Client: A tryptophan lies amid the helices of my target site, on a Pseudomonas lysozyme inhibitor LprI-like N-terminal domain-containing protein.

The target: MKPMKGSIAVGITALALTGNIAHADRGREEAQQMALHHFQATLENRYQHCMKAAKTTWDSDHCLALKRDSVNDAVEWMYQVKLAQAQIDLKYKRPAESDKVPEMLQQSQALWKQYTDAECQGLFEQYISGTIRTGISIDCQYRLAVQRLAVLQQW

My 82-residue minibinder: PTEEELEEFKEAVRELAEEAEDEDREALEALSEEEWKKLYDDTGPFVFLLQKIFEADNEDLSPEYLREAKKVFVDFLKRKAQ

Modelled complex:
């Protein structure tokens, strides 16, 4: 059962105090989320079209790889832009603000790449005896890249 | 892609590259129709994603940030177009 009483009272107070600022940020965040969903839907459409022509496991893995590569390109672009933004922000930072954001973003991206490589290789090794193992690894890379793209937008 | 889809793509690329250096814009405009189609196939969903992101953030972006984001985009497209 949902505990409603405390949440409602706190939520109403918070909305009243931050409503104007939170409303503007929520609108932008929703527009960005819709853009991401449209991007994924477009890639899924292209993937399904590619799969209609696929005859072999090699063909279907290629269709998956095209989808994965498109998201990886978006992740790389978003990372580079967010890094550039963080570096520009250093020029205008106030004394109390952090100067470590570019460094932390670079570390976060490097760790994400290492994590993604380990995770998807691990899934590949679990299915070593099956013909679907390459597709499992590519799909893993795609799914983690989609998540990474959404996280990078928050930076 | 249909002729309409390709034209939409070219317009999106031109808009995203409008603050690029003259040499880069000239290189993009010099692409053949076949090179444009390949670029659309390689980057189309990504370009339309960027267009939507810039539309959503347009008033909040500093001019310096926007210039750098567009420069990163142009460099990416140049690598894809070879």
């Amino acid at each position: 059962m949902k505990p409603m009483k405390g949440s409602i009272a706190v939520g109403i107070t918070a909305l009243a105090l931050t409503g104007n600022i939170a409303h503007a940020d929520r609108g932008r965040e929703e527009a960005q989320q819709m853009a991401l969903h449209h991007f994924q839907a477009t890639l899924e459409n292209r993937y399904q079209h590619c799969m209609k022509a696929a005859k072999t496991t090699w063909d279907s893995d290629h269709c998956l790889a095209l989808k994965r590569d498109s998201v990886n390109d978006a992740v790389e672009w978003m990372y580079q832009v967010k890094l550039a933004q963080a570096q520009i922000d250093l020029k205008y930072k106030r004394p109390a603000e952090s100067d470590k954001v570019p460094e932390m973003l670079q570390q976060s991206q490097a760790l994400w790449k290492q994590y993604t490589d380990a995770e998807c290789q691990g899934l590949f090794e679990q299915y070593i005896s099956g013909t679907i193992r390459t597709g499992i690894s590519i799909d893993c890379q795609y799914r983690l890249a989609v998540q990474r793209l959404a996280v990078l937008q928050q930076w | 892609p249909t002729e309409e889809e390709l034209e939409e793509f070219k317009e999106a690329v031109r808009e995203l590259a409008e603050e690029a250096e003259d040499e880069d814009r000239e290189a993009l405009e010099a692409l053949s129709e076949e090179e444009w189609k390949k670029l659309y196939d390689d980057t189309g969903p990504f370009v339309f994603l960027l267009q939507k992101i810039f539309e959503a953030d347009n008033e909040d972006l500093s001019p310096e940030y926007l210039r750098e984001a567009k420069k990163v985009f142009v460099d990416f497209l140049k690598r894809k177009a070879q």

Consultant: None of these binders has been made or assayed, so structures and outcomes alike are predictions. Binder helices 3 and 4 meet that tryptophan, W77. Edited residues are always the binder's, and the partners they touch are the target's.

Client: L50 in helix 3 touches W77, and Y65 in helix 4 touches V81 and Q85. Would L50A+Y65K help or hurt?

Consultant: Help, by prediction, so this becomes the parent for further edits. A50 still meets W77, while K65 lies against Q85 and I88 and forms a salt bridge with D89. Either edit could be responsible.

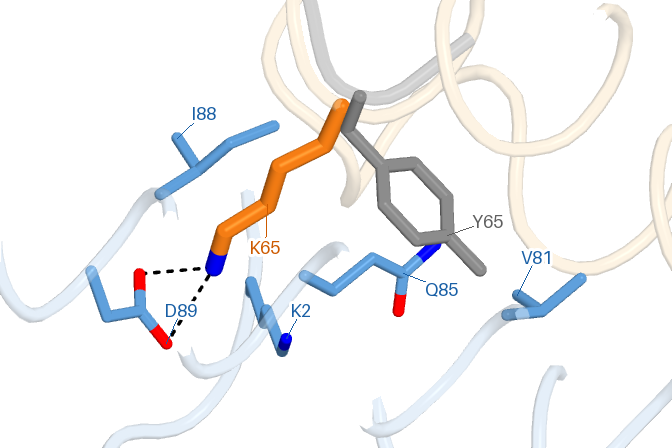
Y65K near target Q85, I88 and D89, with the old side chain gray, the new orange and target residues blue. Dashes in these pictures mark polar contacts in a single prediction; the text follows the consensus of the predictions, so the two can differ.

Client: D57 in helix 3 pairs with R28 and hydrogen-bonds to Q32; K65 pairs with D89. Does D57N+K65E weaken binding?

Consultant: Yes, in the model it does. N57 keeps only Q32, and E65 puts a negative charge near D89. Losing either salt bridge might explain it.

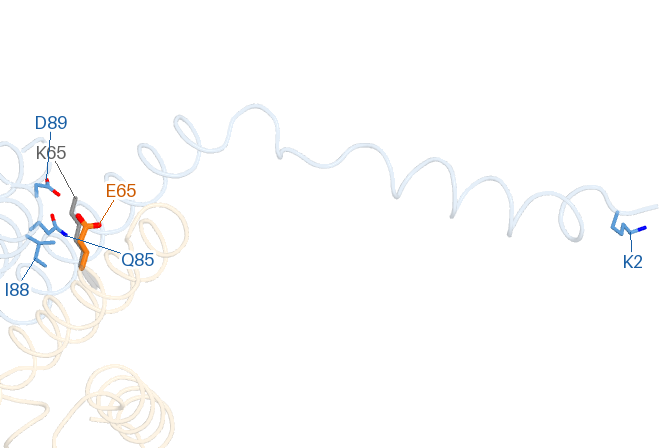
K65E beside target Q85, I88 and D89.

Client: F48 in helix 3 has no steady partner; V72 in helix 4 touches Q80 and V81. Does F48E+V72M reduce affinity?

Consultant: No, it raises predicted affinity, and both edits carry forward. E48 hydrogen-bonds to H38, and the longer M72 also reaches A84. Both plausibly contribute.

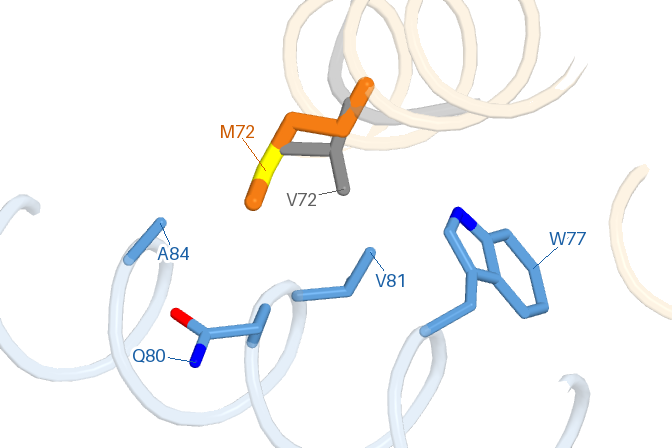
V72M among target W77, Q80, V81 and A84.

Client: A56 grazes R28, A31 and Q32; K65 meets Q85, I88 and D89. Would A56T+K65R help or hurt?

Consultant: Hurt, the prediction says. T56 hydrogen-bonds to Q32 and R65 keeps the salt bridge, but the backbone hydrogen bond to Q85 goes, as does binder E64's bond to Y92. Perhaps the larger side chains shift helix 4.

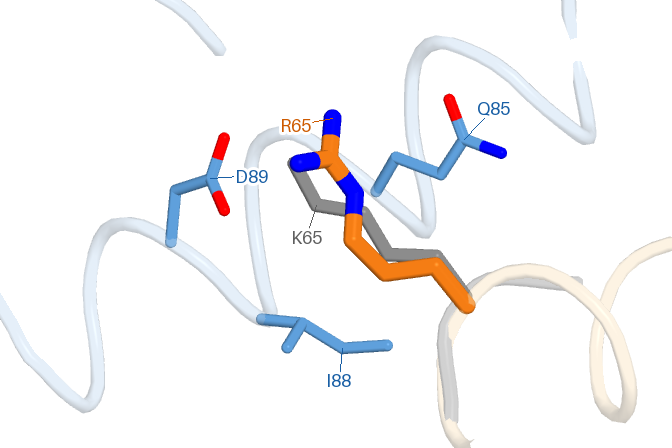
K65R with target Q85, I88 and D89.

Client: Back to the salt bridges from D57 to R28 and K65 to D89. Does D57N+K65Q weaken binding?

Consultant: Yes, it is expected to. N57 hydrogen-bonds to Q32 and Q65 to D89, but neutral amides form no salt bridges. Both designs containing D57N fall behind, which casts suspicion on it without isolating it.

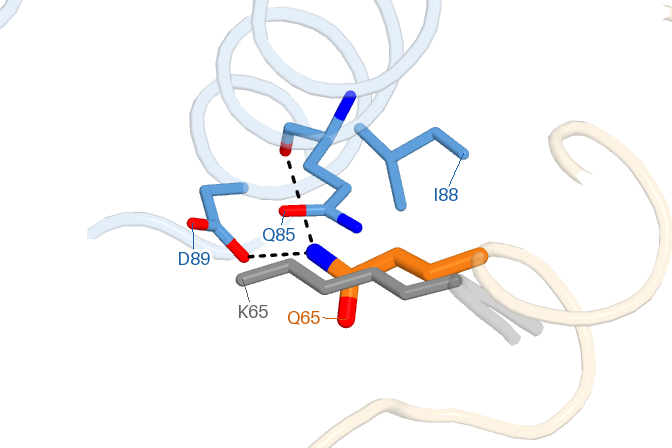
K65Q facing target Q85, I88 and D89.

Client: In helix 3, L49 rests on A35 and F39, and D60 pairs with R28. Does L49K+D60P reduce affinity?

Consultant: Yes, predicted affinity falls sharply, and no reliable bound arrangement emerges. Lysine may bury a charge in a hydrophobic patch, or proline may distort the helix end.

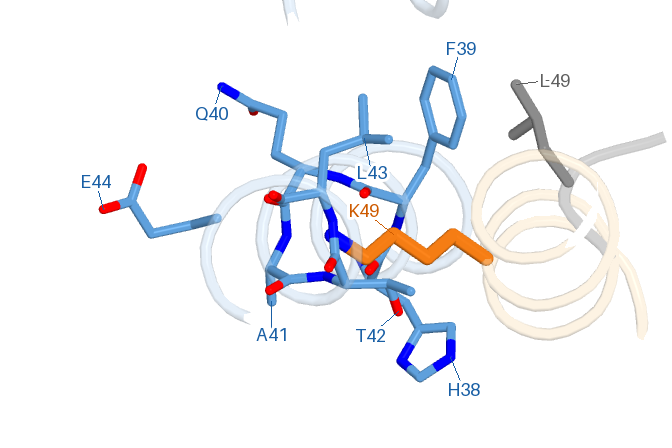
L49K laid onto the parent's pose, near target H38, F39 and T42.

Client: E68 in helix 4 leans on I88. Would E68F help or hurt?

Consultant: Neither, really, in the model, so the parent stays. F68 finds no lasting partner, so its ring seems to add nothing.

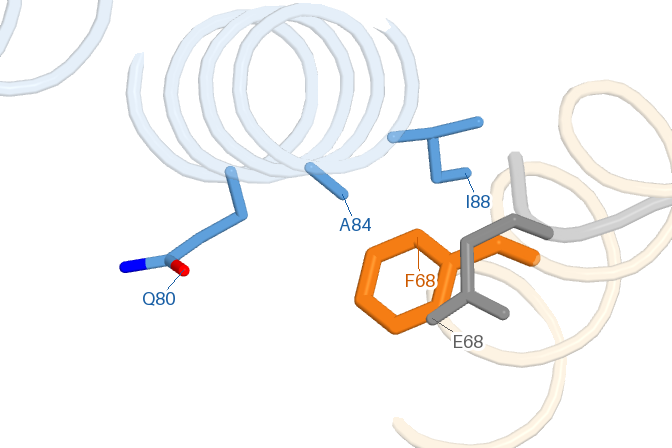
E68F near target Q80, A84 and I88.

Client: With D57 on R28 and Q32, and E68 on I88, does D57E+E68F weaken binding?

Consultant: Yes, computed binding weakens. F68 touches A84, while E57 keeps Q32 but loses R28 despite its unchanged charge. Since E68F alone is neutral, the longer acid is the likelier cause here.

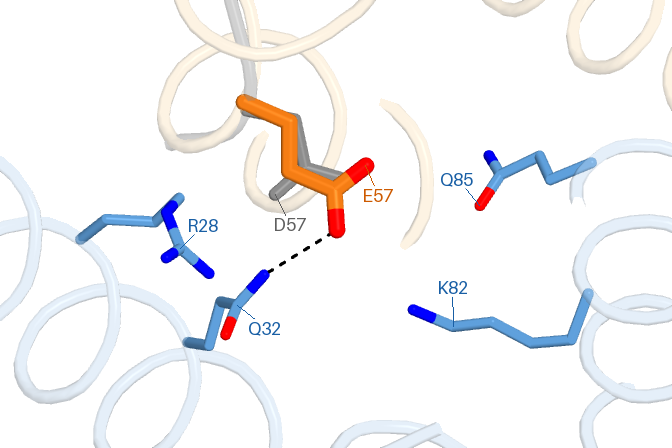
D57E beside target R28 and Q32.

Client: In helix 3, F46 touches D73, A74 and W77, and F54 touches W77. Does F46T+F54H reduce affinity?

Consultant: No, predicted affinity stays about level, and the parent stands. T46 keeps only A74, and H54 has no steady contact. Binder L49 and A50 now meet W77, which may compensate.

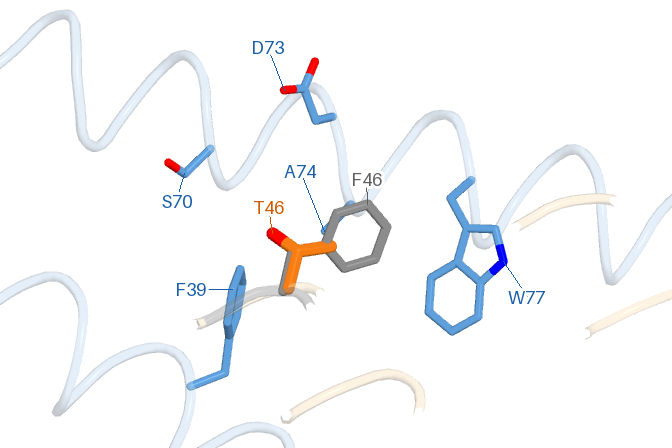
F46T among target D73, A74 and W77.

Client: L49 sits on A35 and F39, while loop residue L61 skims R28 and Q85. Would L49A+L61R help or hurt?

Consultant: Neither, by prediction, so they are not kept. A49 still touches F39, and R61 settles on nothing. Leucine's full bulk appears unnecessary.

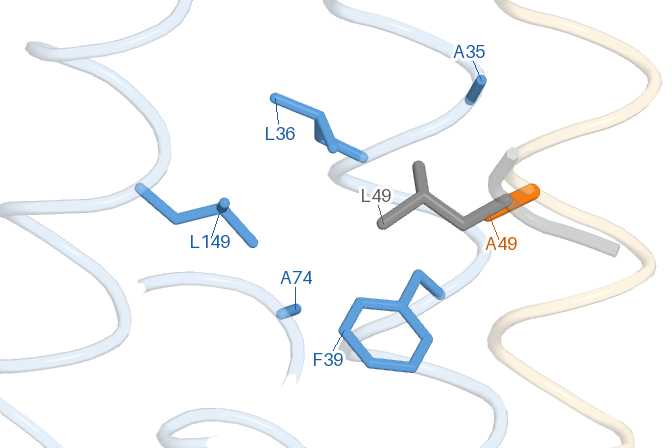
L49A facing target A35, L36 and F39.

Client: E48 hydrogen-bonds to H38, and F73 in helix 4 lies against W77. Does E48V+F73W weaken binding?

Consultant: Yes, greatly in the prediction, which cannot place the binder with confidence. Valine cannot make that hydrogen bond, and a tryptophan may crowd W77, but the effects cannot be separated.

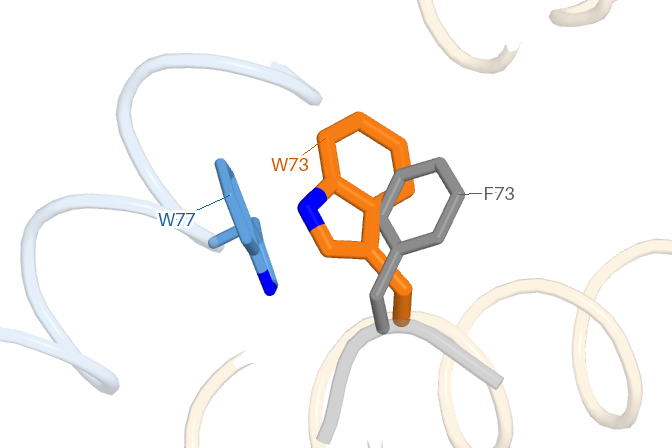
F73W laid onto the parent's pose, beside target W77.

Client: F46 still touches D73, A74 and W77. Does F46N reduce affinity?

Consultant: No, it raises computed affinity, giving a new parent. N46 touches F39 and A74 and hydrogen-bonds to W77 and the backbone of S70. Binder L49 and A50 also meet W77, but they do so with T46 too, so the amide's hydrogen bonds probably make the difference.

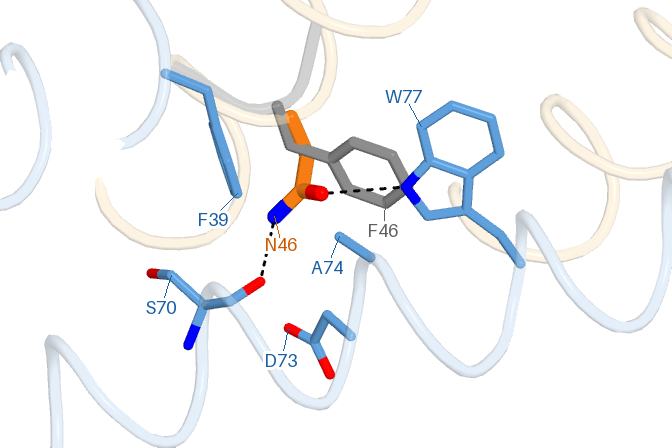
F46N among target F39, S70, A74 and W77.

Client: K52 in helix 3 touches A35 and H38, and K65 pairs with D89. Would K52S+K65E help or hurt?

Consultant: Neither, really, as modelled, and the parent remains. S52 only brushes A35, and E65 keeps I88 while facing D89's like charge. The contacts don't explain why this is tolerated.

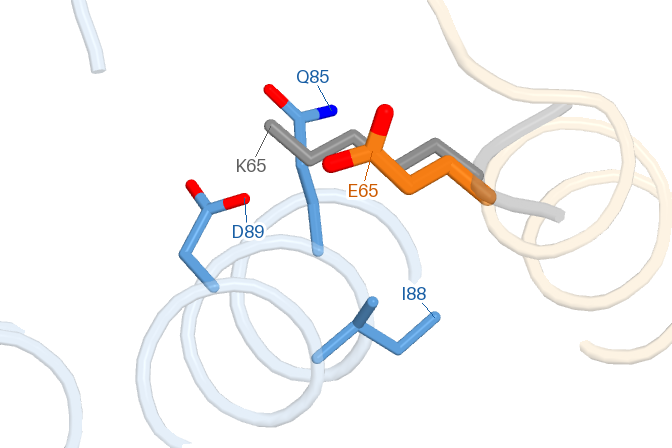
K65E near target Q85, I88 and D89.

Client: Take K65 alone, on Q85, I88 and D89. Does K65M weaken binding?

Consultant: No, predicted binding looks unaffected, and lysine stays. M65 touches all three without a charge, suggesting that the salt bridge is dispensable in this parent.

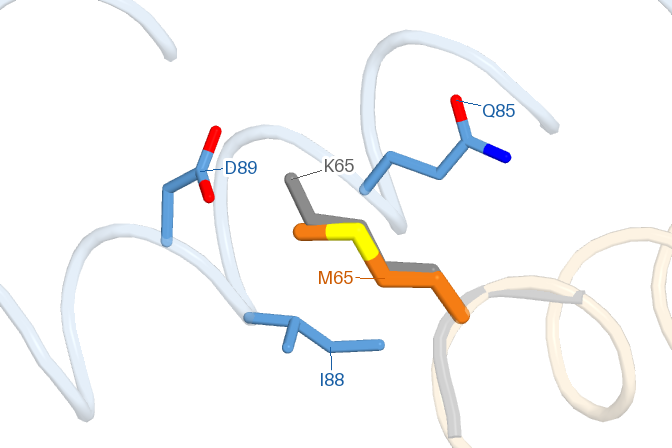
K65M against target Q85, I88 and D89.

Client: E48 bonds to H38, and L49 touches A35, L36, F39 and W77. Does E48Y+L49F reduce affinity?

Consultant: No, expected affinity is much the same, so neither is adopted. F49 additionally reaches A74, M78 and L149, but Y48 loses H38 and binder N46 loses its bond to W77. Gains and losses may cancel.

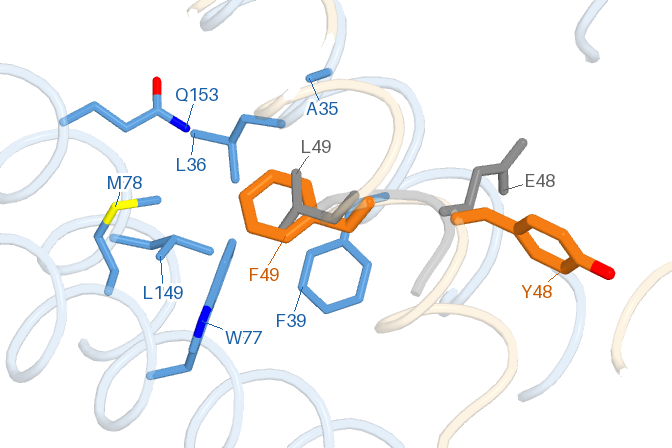
E48Y+L49F with target F39, W77, M78 and L149.

Client: D57 pairs with R28; E64 in helix 4 touches I88, pairs with K91 and hydrogen-bonds to Y92. Would D57E+E64M help or hurt?

Consultant: Neither, the model suggests. E57 keeps only Q32, and M64 rests on I88 and Y92. Both salt bridges go, so either methionine's packing compensates or this parent can spare them.

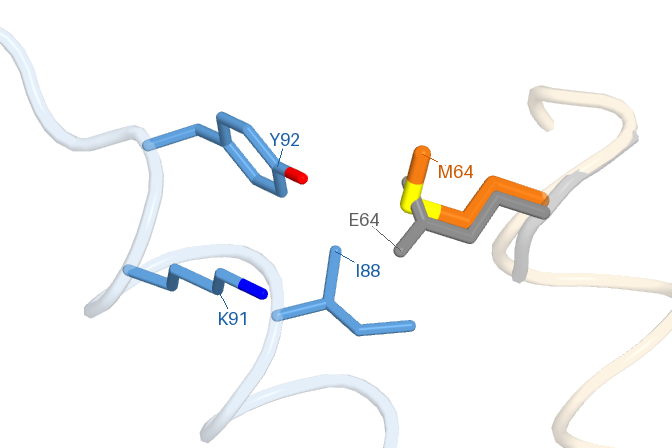
E64M beside target I88, K91 and Y92.

Client: Which design comes out best?

Consultant: The one carrying F46N+F48E+L50A+Y65K+V72M. It is predicted to bind far better than the start, with a confidently modelled interface.

Its sequence: PTEEELEEFKEAVRELAEEAEDEDREALEALSEEEWKKLYDDTGPNVELAQKIFEADNEDLSPEKLREAKKMFVDFLKRKAQ

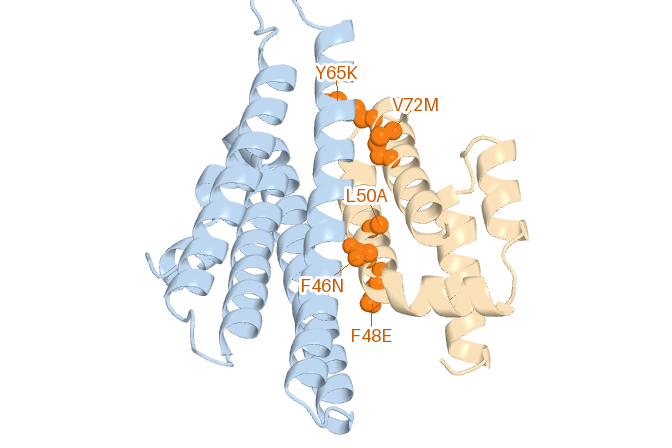
The final complex, with the target pale blue, the binder pale orange and side chains that differ from the start as orange spheres.

Client: What does this target want from a binder?

Consultant: The predictions favor a hydrophobic center with well-placed polar partners around it. Binder L49, A50, F54, F73 and F76 surround target W77, while binder P45 covers target F39 and L43. The clearest preference is asparagine at binder position 46, hydrogen-bonding to target S70 and W77.

Glutamate at 48, facing target H38, and methionine at 72, over target V81 and A84, are favored as a pair. So are alanine at 50 and lysine at 65, though methionine also serves at 65. Aspartate is the safest choice at 57, since neither replacement holds target R28.

Position 49 accepts small or large nonpolar side chains, and extra contacts alone promise no predicted gain. Above all, avoid L49K+D60P and E48V+F73W, remembering that either edit in each pair could be at fault.